Engineer: The target is the HrcA C-terminal domain-containing protein from the Parcubacteria group, possibly just one domain of it, and the binder is a nanobody.

Target sequence: MLIIKMETRQQEILNLVIKEYSETAEPVGSQILVEKYKLDISPAPVRMEMVELSEGGYLNQPYTSAGRVPTDKAYRFFVDQLPPGQSFRQ

Starting nanobody: QWQLVESGGGLVQAGGSLRLSCTASGFTIRDYVMGWYRQTAGNEREWVAFIFQRVPPIYADSVKGRFTISRDNAKNTVYLQMNSLKPEDTAVYYCAAIDFDNPEIVHWGQGTPVTVSS

Folding the sequences together gives this model.
């Protein structure tokens, strides 16, 4: 299986979408990410990364004009990036 | 200071059930994503289930439909209900707390062993 590594900016945006959605249960837009998490880029580039993440199967748009919601693939990515455990690092 | 203490492990026959508990002290589980991992001999720890603040939990494919994670914020406790147990579920089970800001596991339990006999 070929593992395709996501860009660092895309990883950051995906993690923020997961965080925001898990805390609010509301579809996530680019504006709230930029404002709430104080990103140093405008909402338009963030929106484009979110579109690309959706095309990659990490985000879903539940209806037209809605923000994005993480998919099962997104949650699996989130947990897979966590370290294996303290014993490995110890 | 902080601590996660697992309990409820033991020896069980295949097809049986166990309920694991993980009680936190020194911090409030409400503020964290909580998860269960397991480790078999000679392998790395693998995730089993995670429970988030306001969204449904997620499960590893190998346990989906058989295991249920839940939390009781008032008791500062997370649970793993394990049904229809199989010998391949034999492992040491660890509770973990995860911080979203820089995704990392910030607290581990000491582990509770589970043995499922055939």
């Amino acid at each position: 299986m070929l593992i395709i590594k996501m860009e660092t900016r895309q990883q950051e945006i995906l993690n923020l979408v997961i965080k925001e959605y898990s805390e609010t249960a509301e579809p996530v837009g680019s504006q709230i990410l930029v404002e709430k998490y104080k990103l140093d880029i405008s909402p338009a580039p963030v929106r484009m990364e979110m579109v690309e993440l959706s095309e990659g199967g990490y985000l879903n748009q539940p209806y037209t004009s809605a923000g994005r919601v993480p998919t099962d693939k997104a949650y699996r990515f989130f947990v897979d990036q966590l370290p294996p455990g303290q014993s490995f690092r110890q | 200071q902080w601590q996660l203490v697992e309990s409820g492990g033991g020896l069980v026959q295949a097809g049986g059930s166990l309920r694991l508990s993980c009680t936190a002290s020194g911090f409030t589980i409400r503020d964290y994503v909580m998860g269960w991992y397991r480790q078999t001999a000679g392998n790395e720890r693998e995730w089993v289930a995670f429970i988030f603040q306001r969204v449904p939990p997620i499960y590893a494919d190998s346990v989906k439909g058989r295991f249920t994670i839940s939390r009781d914020n008032a008791k500062n406790t997370v649970y793993l209900q394990m049904n229809s147990l199989k010998p391949e579920d034999t492992a040491v089970y660890y509770c973990a707390a995860i911080d979203f800001d820089n995704p990392e596991i910030v607290h581990w339990g000491q582990g509770t062993p589970v043995t499922v006999s055939s």

What does the site look like?

Analyst: It is largely helical. Binder F50, F52 and their neighbours cover hydrophobic target residues Y75, F78, V79 and L82, while binder R54 meets a polar edge at target S22, E23 and T24. All structures and outcomes here are computed predictions, and real binding may differ.

Engineer: Call the best design so far the parent. Is the CDR3 swap F100->R an upgrade over it?

Analyst: No, it's a predicted downgrade. The phenylalanine lies against target I18, K19, S22 and F78. Arginine leaves them for a salt bridge with target E23, which apparently cannot repay the lost hydrophobic packing.

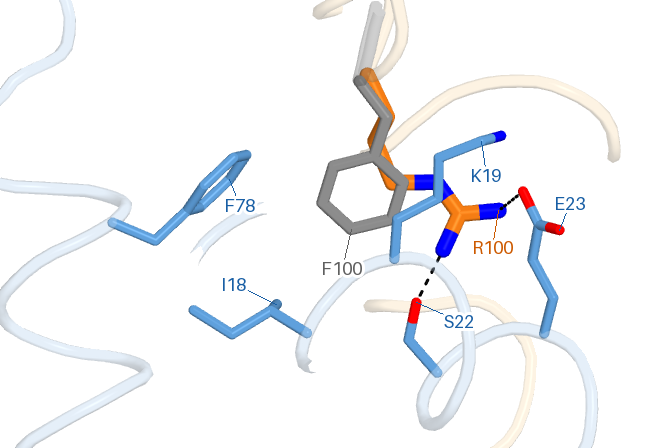
F100->R near target I18, K19, E23 and F78, with the old side chain gray, the new one orange and target residues blue. Only one of the repeated predictions is pictured each time, with dashes for its possible hydrogen bonds; the text follows the consensus of the predictions, so the two can differ.

Engineer: Is the mutant with F52->Y in CDR2 and D101->E in CDR3 a gain or a loss?

Analyst: A predicted loss. In the parent, F52 touches target S22, Y75 and F78, and D101 pairs with target K19. The mutant can't be placed reliably, so its contacts offer no explanation.

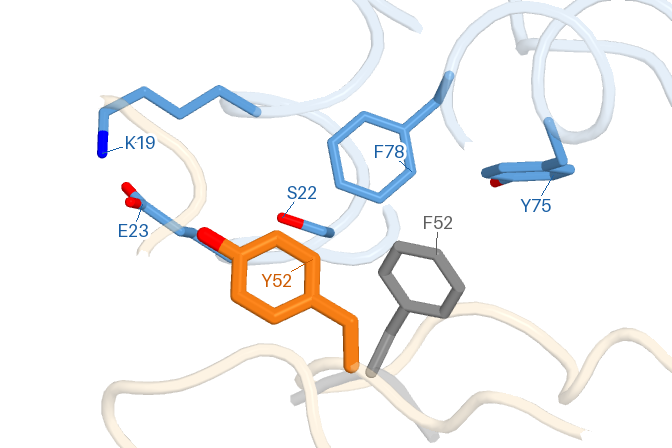
F52->Y beside target S22, Y75 and F78.

Engineer: How does F100->I affect the bound state?

Analyst: It is essentially unaltered in the model, so the parent stays. Isoleucine loses target S22 but keeps I18, K19 and F78, suggesting this patch doesn't require an aromatic ring.

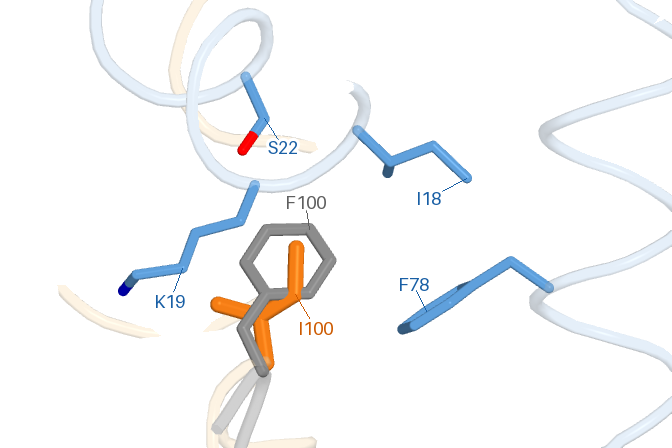
F100->I with target I18, K19, S22 and F78.

Engineer: Would I regret ordering F52->Y alone?

Analyst: Probably; predicted binding gets worse. Tyrosine keeps target S22 but loses Y75 and F78. Its added hydroxyl may be hard to bury among those rings.

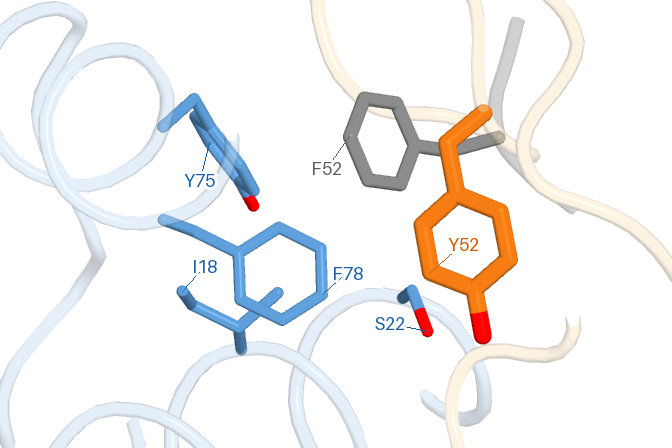
F52->Y amid target I18, S22, Y75 and F78.

Engineer: Is F50->Y, in CDR2, an upgrade?

Analyst: No, a computed downgrade. Phenylalanine reaches target V79 and L82, tyrosine only V79, and binder W47 loses its hydrogen bond to target D80. A hydroxyl seems ill suited to this greasy surface too.

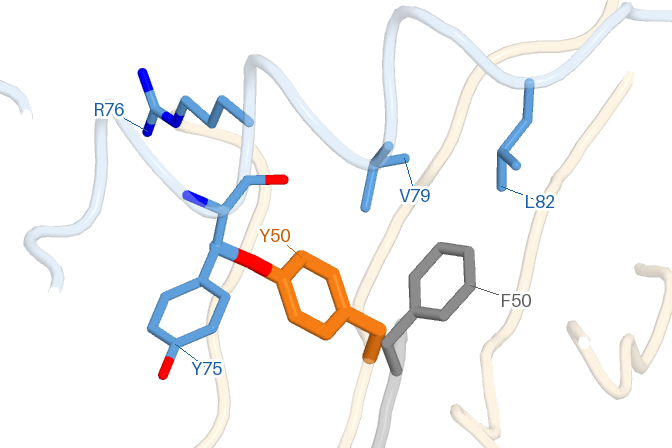
F50->Y near target V79 and L82.

Engineer: Do F52->V and R54->Y together make a gain or a loss?

Analyst: The prediction is a loss, with no dependable placement to explain it. Valine may be too small to replace the F52 ring, and R54 has hydrogen bonds to the backbone of target S22 and E23 at stake, but neither swap is isolated.

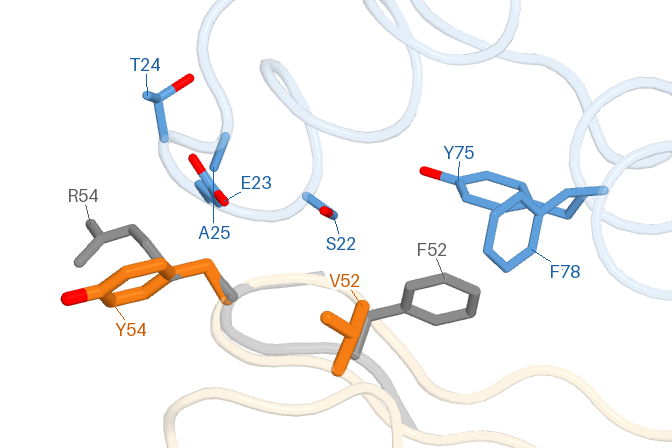
F52->V and R54->Y laid onto the parent's pose, near target S22, E23, Y75 and F78.

Engineer: What do F50->M and F52->Y do to the bound state?

Analyst: They are expected to destabilise it. Methionine keeps target V79 and trades L82 for F78, while tyrosine again loses target Y75 and F78. Since F52->Y fares worse alone, methionine's own effect is unclear.

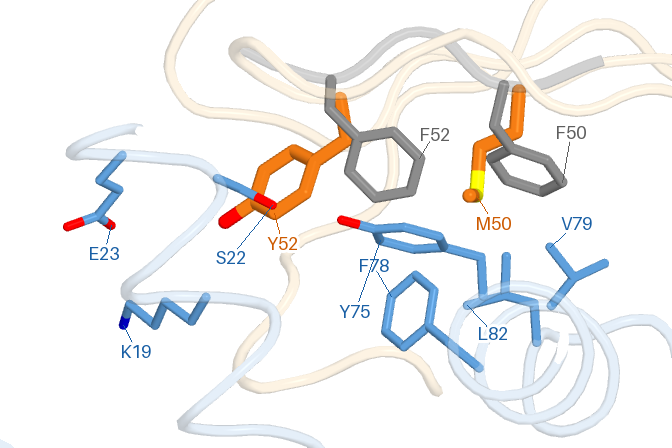
F50->M and F52->Y with target S22, Y75, F78, V79 and L82.

Engineer: Is V55->K, in CDR2, a swap I'd regret?

Analyst: Probably; modelled binding weakens. Valine rests on target Y21 and S22, whereas lysine moves to target Y75. The backbone-to-backbone hydrogen bond between binder R54 and target S22 also goes, so a compact side chain may help seat this loop.

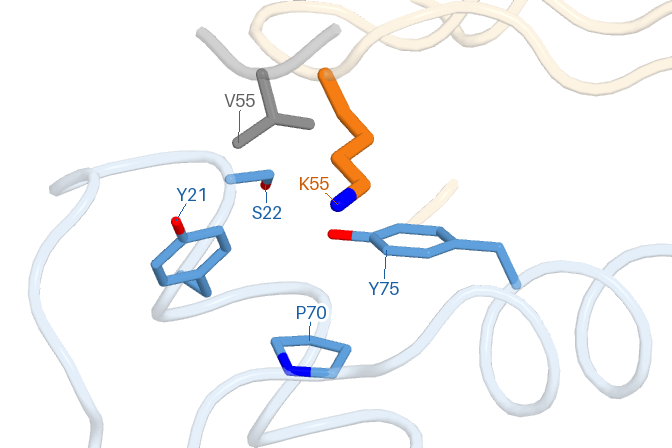
V55->K near target Y21, S22 and Y75.

Engineer: Is I58->L, further along CDR2, an upgrade?

Analyst: No, it's predicted to be a sideways move, and I58 stays. Both isomers touch target Y75 and V79, so branching seems to matter little here.

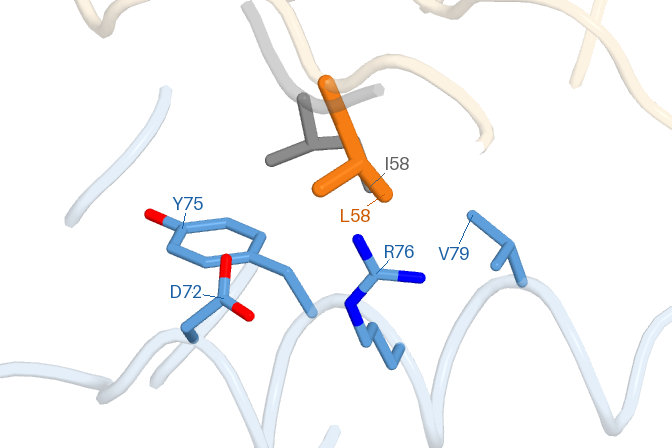
I58->L beside target Y75 and V79.

Engineer: Take D31->N in CDR1 with R54->K. Gain or loss?

Analyst: A predicted gain, and both swaps enter the parent. Position 31 has no steady target contact either way. Lysine keeps the backbone bond to target S22 and the packing against E23 and T24, but drops arginine's hydrogen bond to the E23 backbone. These contacts don't explain the gain, and neither swap can be credited alone.

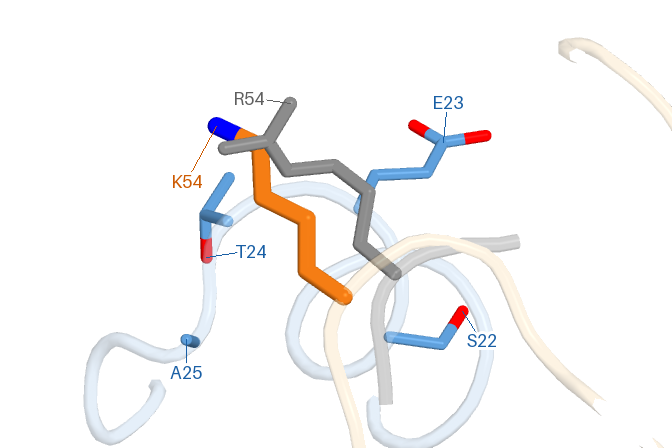
R54->K with target S22, E23 and T24.

Engineer: How does the bound state respond to Q53->D in CDR2 plus F100->L?

Analyst: It is destabilised in the prediction. Glutamine leans on target E23, while aspartate only grazes target S22, perhaps repelled by E23. Leucine keeps target K19 and F78 but loses I18. Either swap could be responsible.

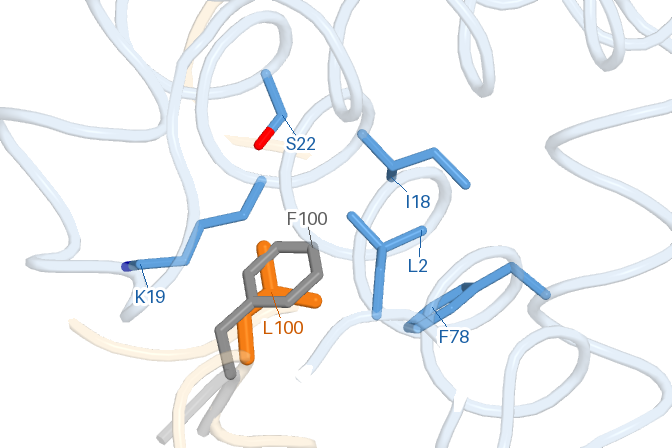
F100->L near target I18, K19 and F78.

Engineer: Would I regret Q53->E?

Analyst: Probably; computed binding gets worse. Glutamate also leaves target E23 and just skims S22. The binder shifts, and its F52 loses target F78. Glutamate is about the size of glutamine, which points to charge repulsion.

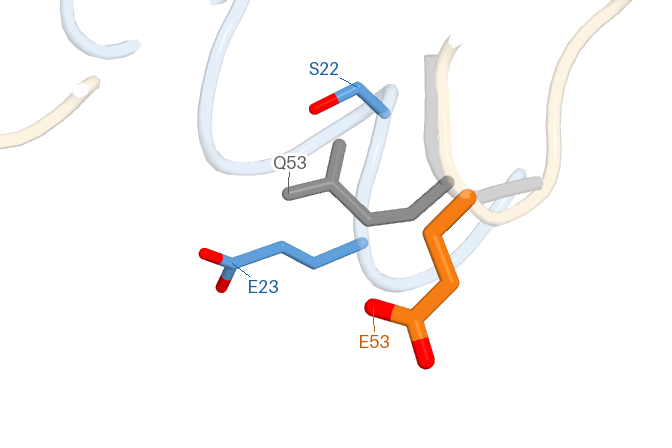
Q53->E beside target S22 and E23.

Engineer: Is F52->I with P103->M, in CDR3, an upgrade?

Analyst: No, a large predicted downgrade. Isoleucine keeps target Y75 but loses S22 and F78. Proline only brushes target L82 and P83, whereas methionine reaches target N15, F78 and Q81. The missing ring looks the likelier cause.

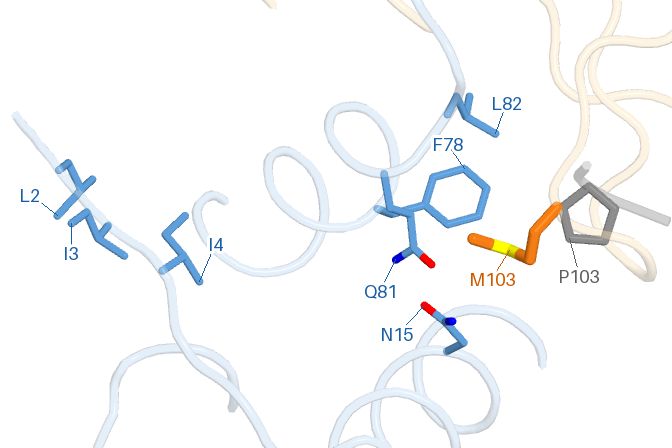
P103->M with target N15, F78, Q81 and L82.

Engineer: And P103->M alone, gain or loss?

Analyst: A modelled gain, and this mutant becomes the parent. Methionine again spans target N15, F78 and Q81, and binder F50 picks up target F78. That packing seemingly outweighs lost hydrogen bonds to target D80 and R76. It also implicates F52->I in the previous result.

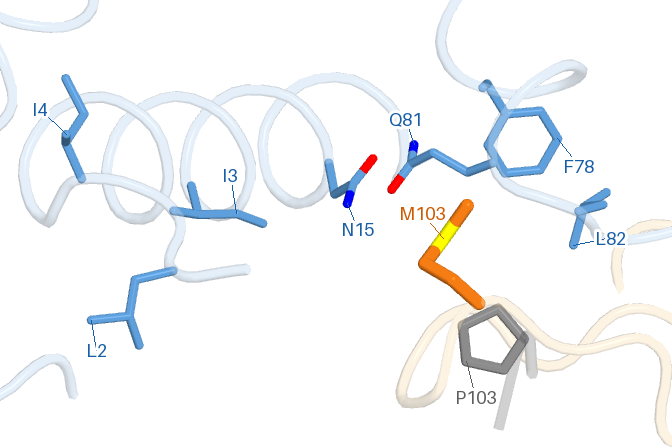
P103->M near target N15, F78 and Q81.

Engineer: How would you characterise the impact of Q53->H on the bound state?

Analyst: It is predicted to be destabilised. Histidine hardly reaches target S22 and E23, and binder V55 loses target A25, although binder Y59 and D61 gain polar contacts with target R76. Histidine is mostly neutral, so charge can't be the whole story. All three replacements lose glutamine's fit against target E23.

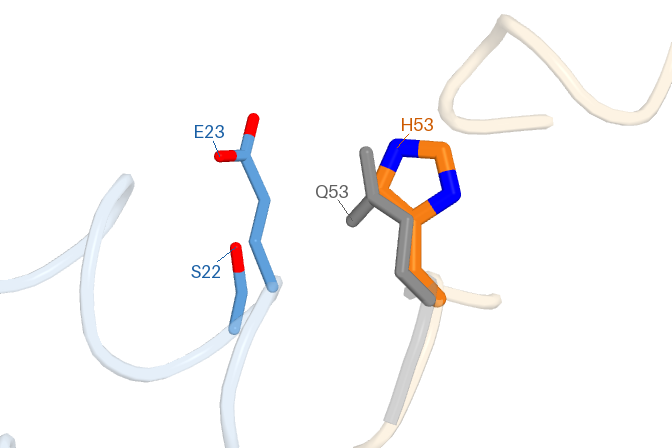
Q53->H beside target S22 and E23.

Engineer: Is E104->Q, in CDR3, an order I'd regret?

Analyst: Not really; expected binding is about the same, and E104 stays. Either side chain merely grazes target L82, which may be why removing the charge matters little.

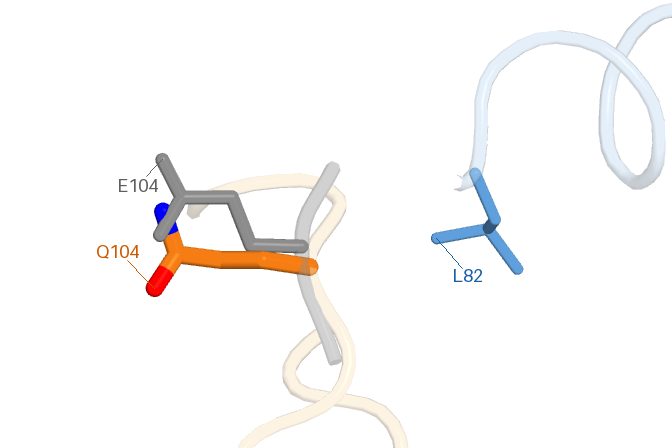
E104->Q next to target L82.

Engineer: Is F100->M an upgrade over the parent?

Analyst: Yes, a predicted upgrade, and it's carried forward. Methionine touches target I18, K19 and F78, just as phenylalanine does, so the contacts alone don't explain it. Its flexible hydrophobic chain may settle more comfortably there.

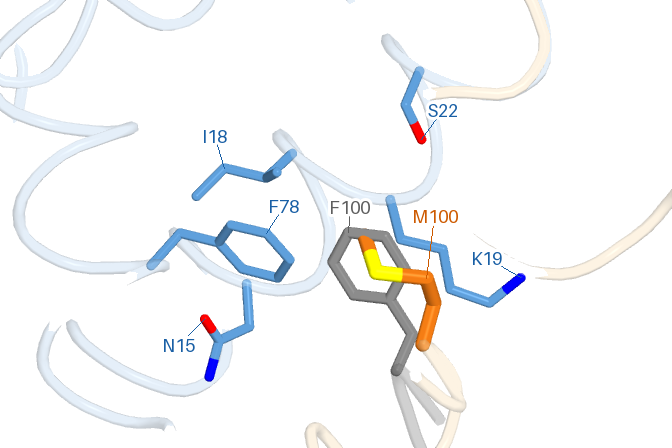
F100->M with target I18, K19 and F78.

Engineer: Is V33->I, in CDR1, a gain or a loss?

Analyst: A large predicted loss, so V33 stays. Valine scarcely meets target F78, while isoleucine presses against it. Binder F50, F52, M100 and M103 already surround that ring, so the extra carbon may crowd them.

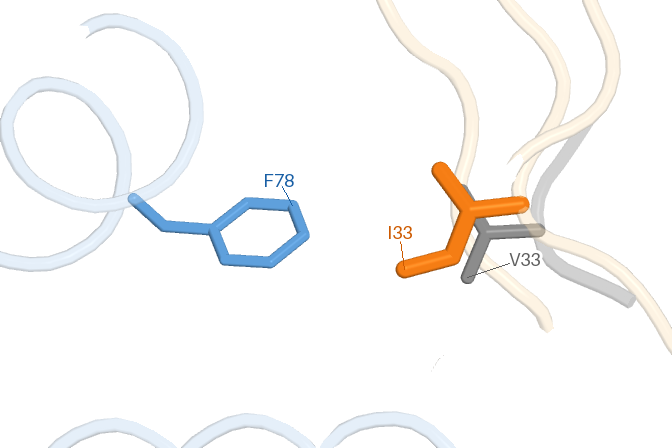
V33->I beside target F78.

Engineer: Which design comes out best overall?

Analyst: The one carrying D31->N, R54->K, F100->M and P103->M. It is predicted to bind far better than the start, with a confidently modelled interface.

Final nanobody: QWQLVESGGGLVQAGGSLRLSCTASGFTIRNYVMGWYRQTAGNEREWVAFIFQKVPPIYADSVKGRFTISRDNAKNTVYLQMNSLKPEDTAVYYCAAIDMDNMEIVHWGQGTPVTVSS

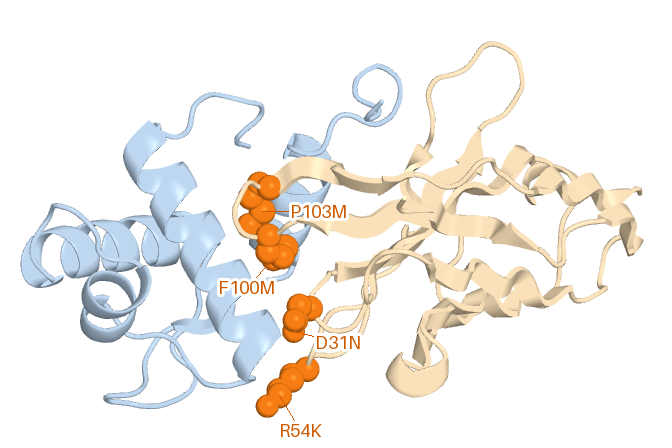
The whole final complex, with the target pale blue, the binder pale orange and side chains that differ from the start as orange spheres.

Engineer: So what does this target want from a binder?

Analyst: The predictions favor hydrophobic cover around target F78, with phenylalanine at binder positions 50 and 52 and methionine at 100 and 103. Binder W47, I58, I98 and I105 extend that cover over target Y75, V79 and L82.

At the polar edge, they favor binder Q53 against target E23, K54 with its backbone bonded to target S22, and a compact V55. Binder D61, D101 and E104 form salt bridges with target R76, K19 and R89 respectively, though the charge at 104 looks dispensable in the parent where it is swapped.

They disfavor tyrosine at binder position 50 or 52, a smaller aliphatic residue at 52, acids or histidine at 53, lysine at 55, arginine at 100 and extra bulk at 33.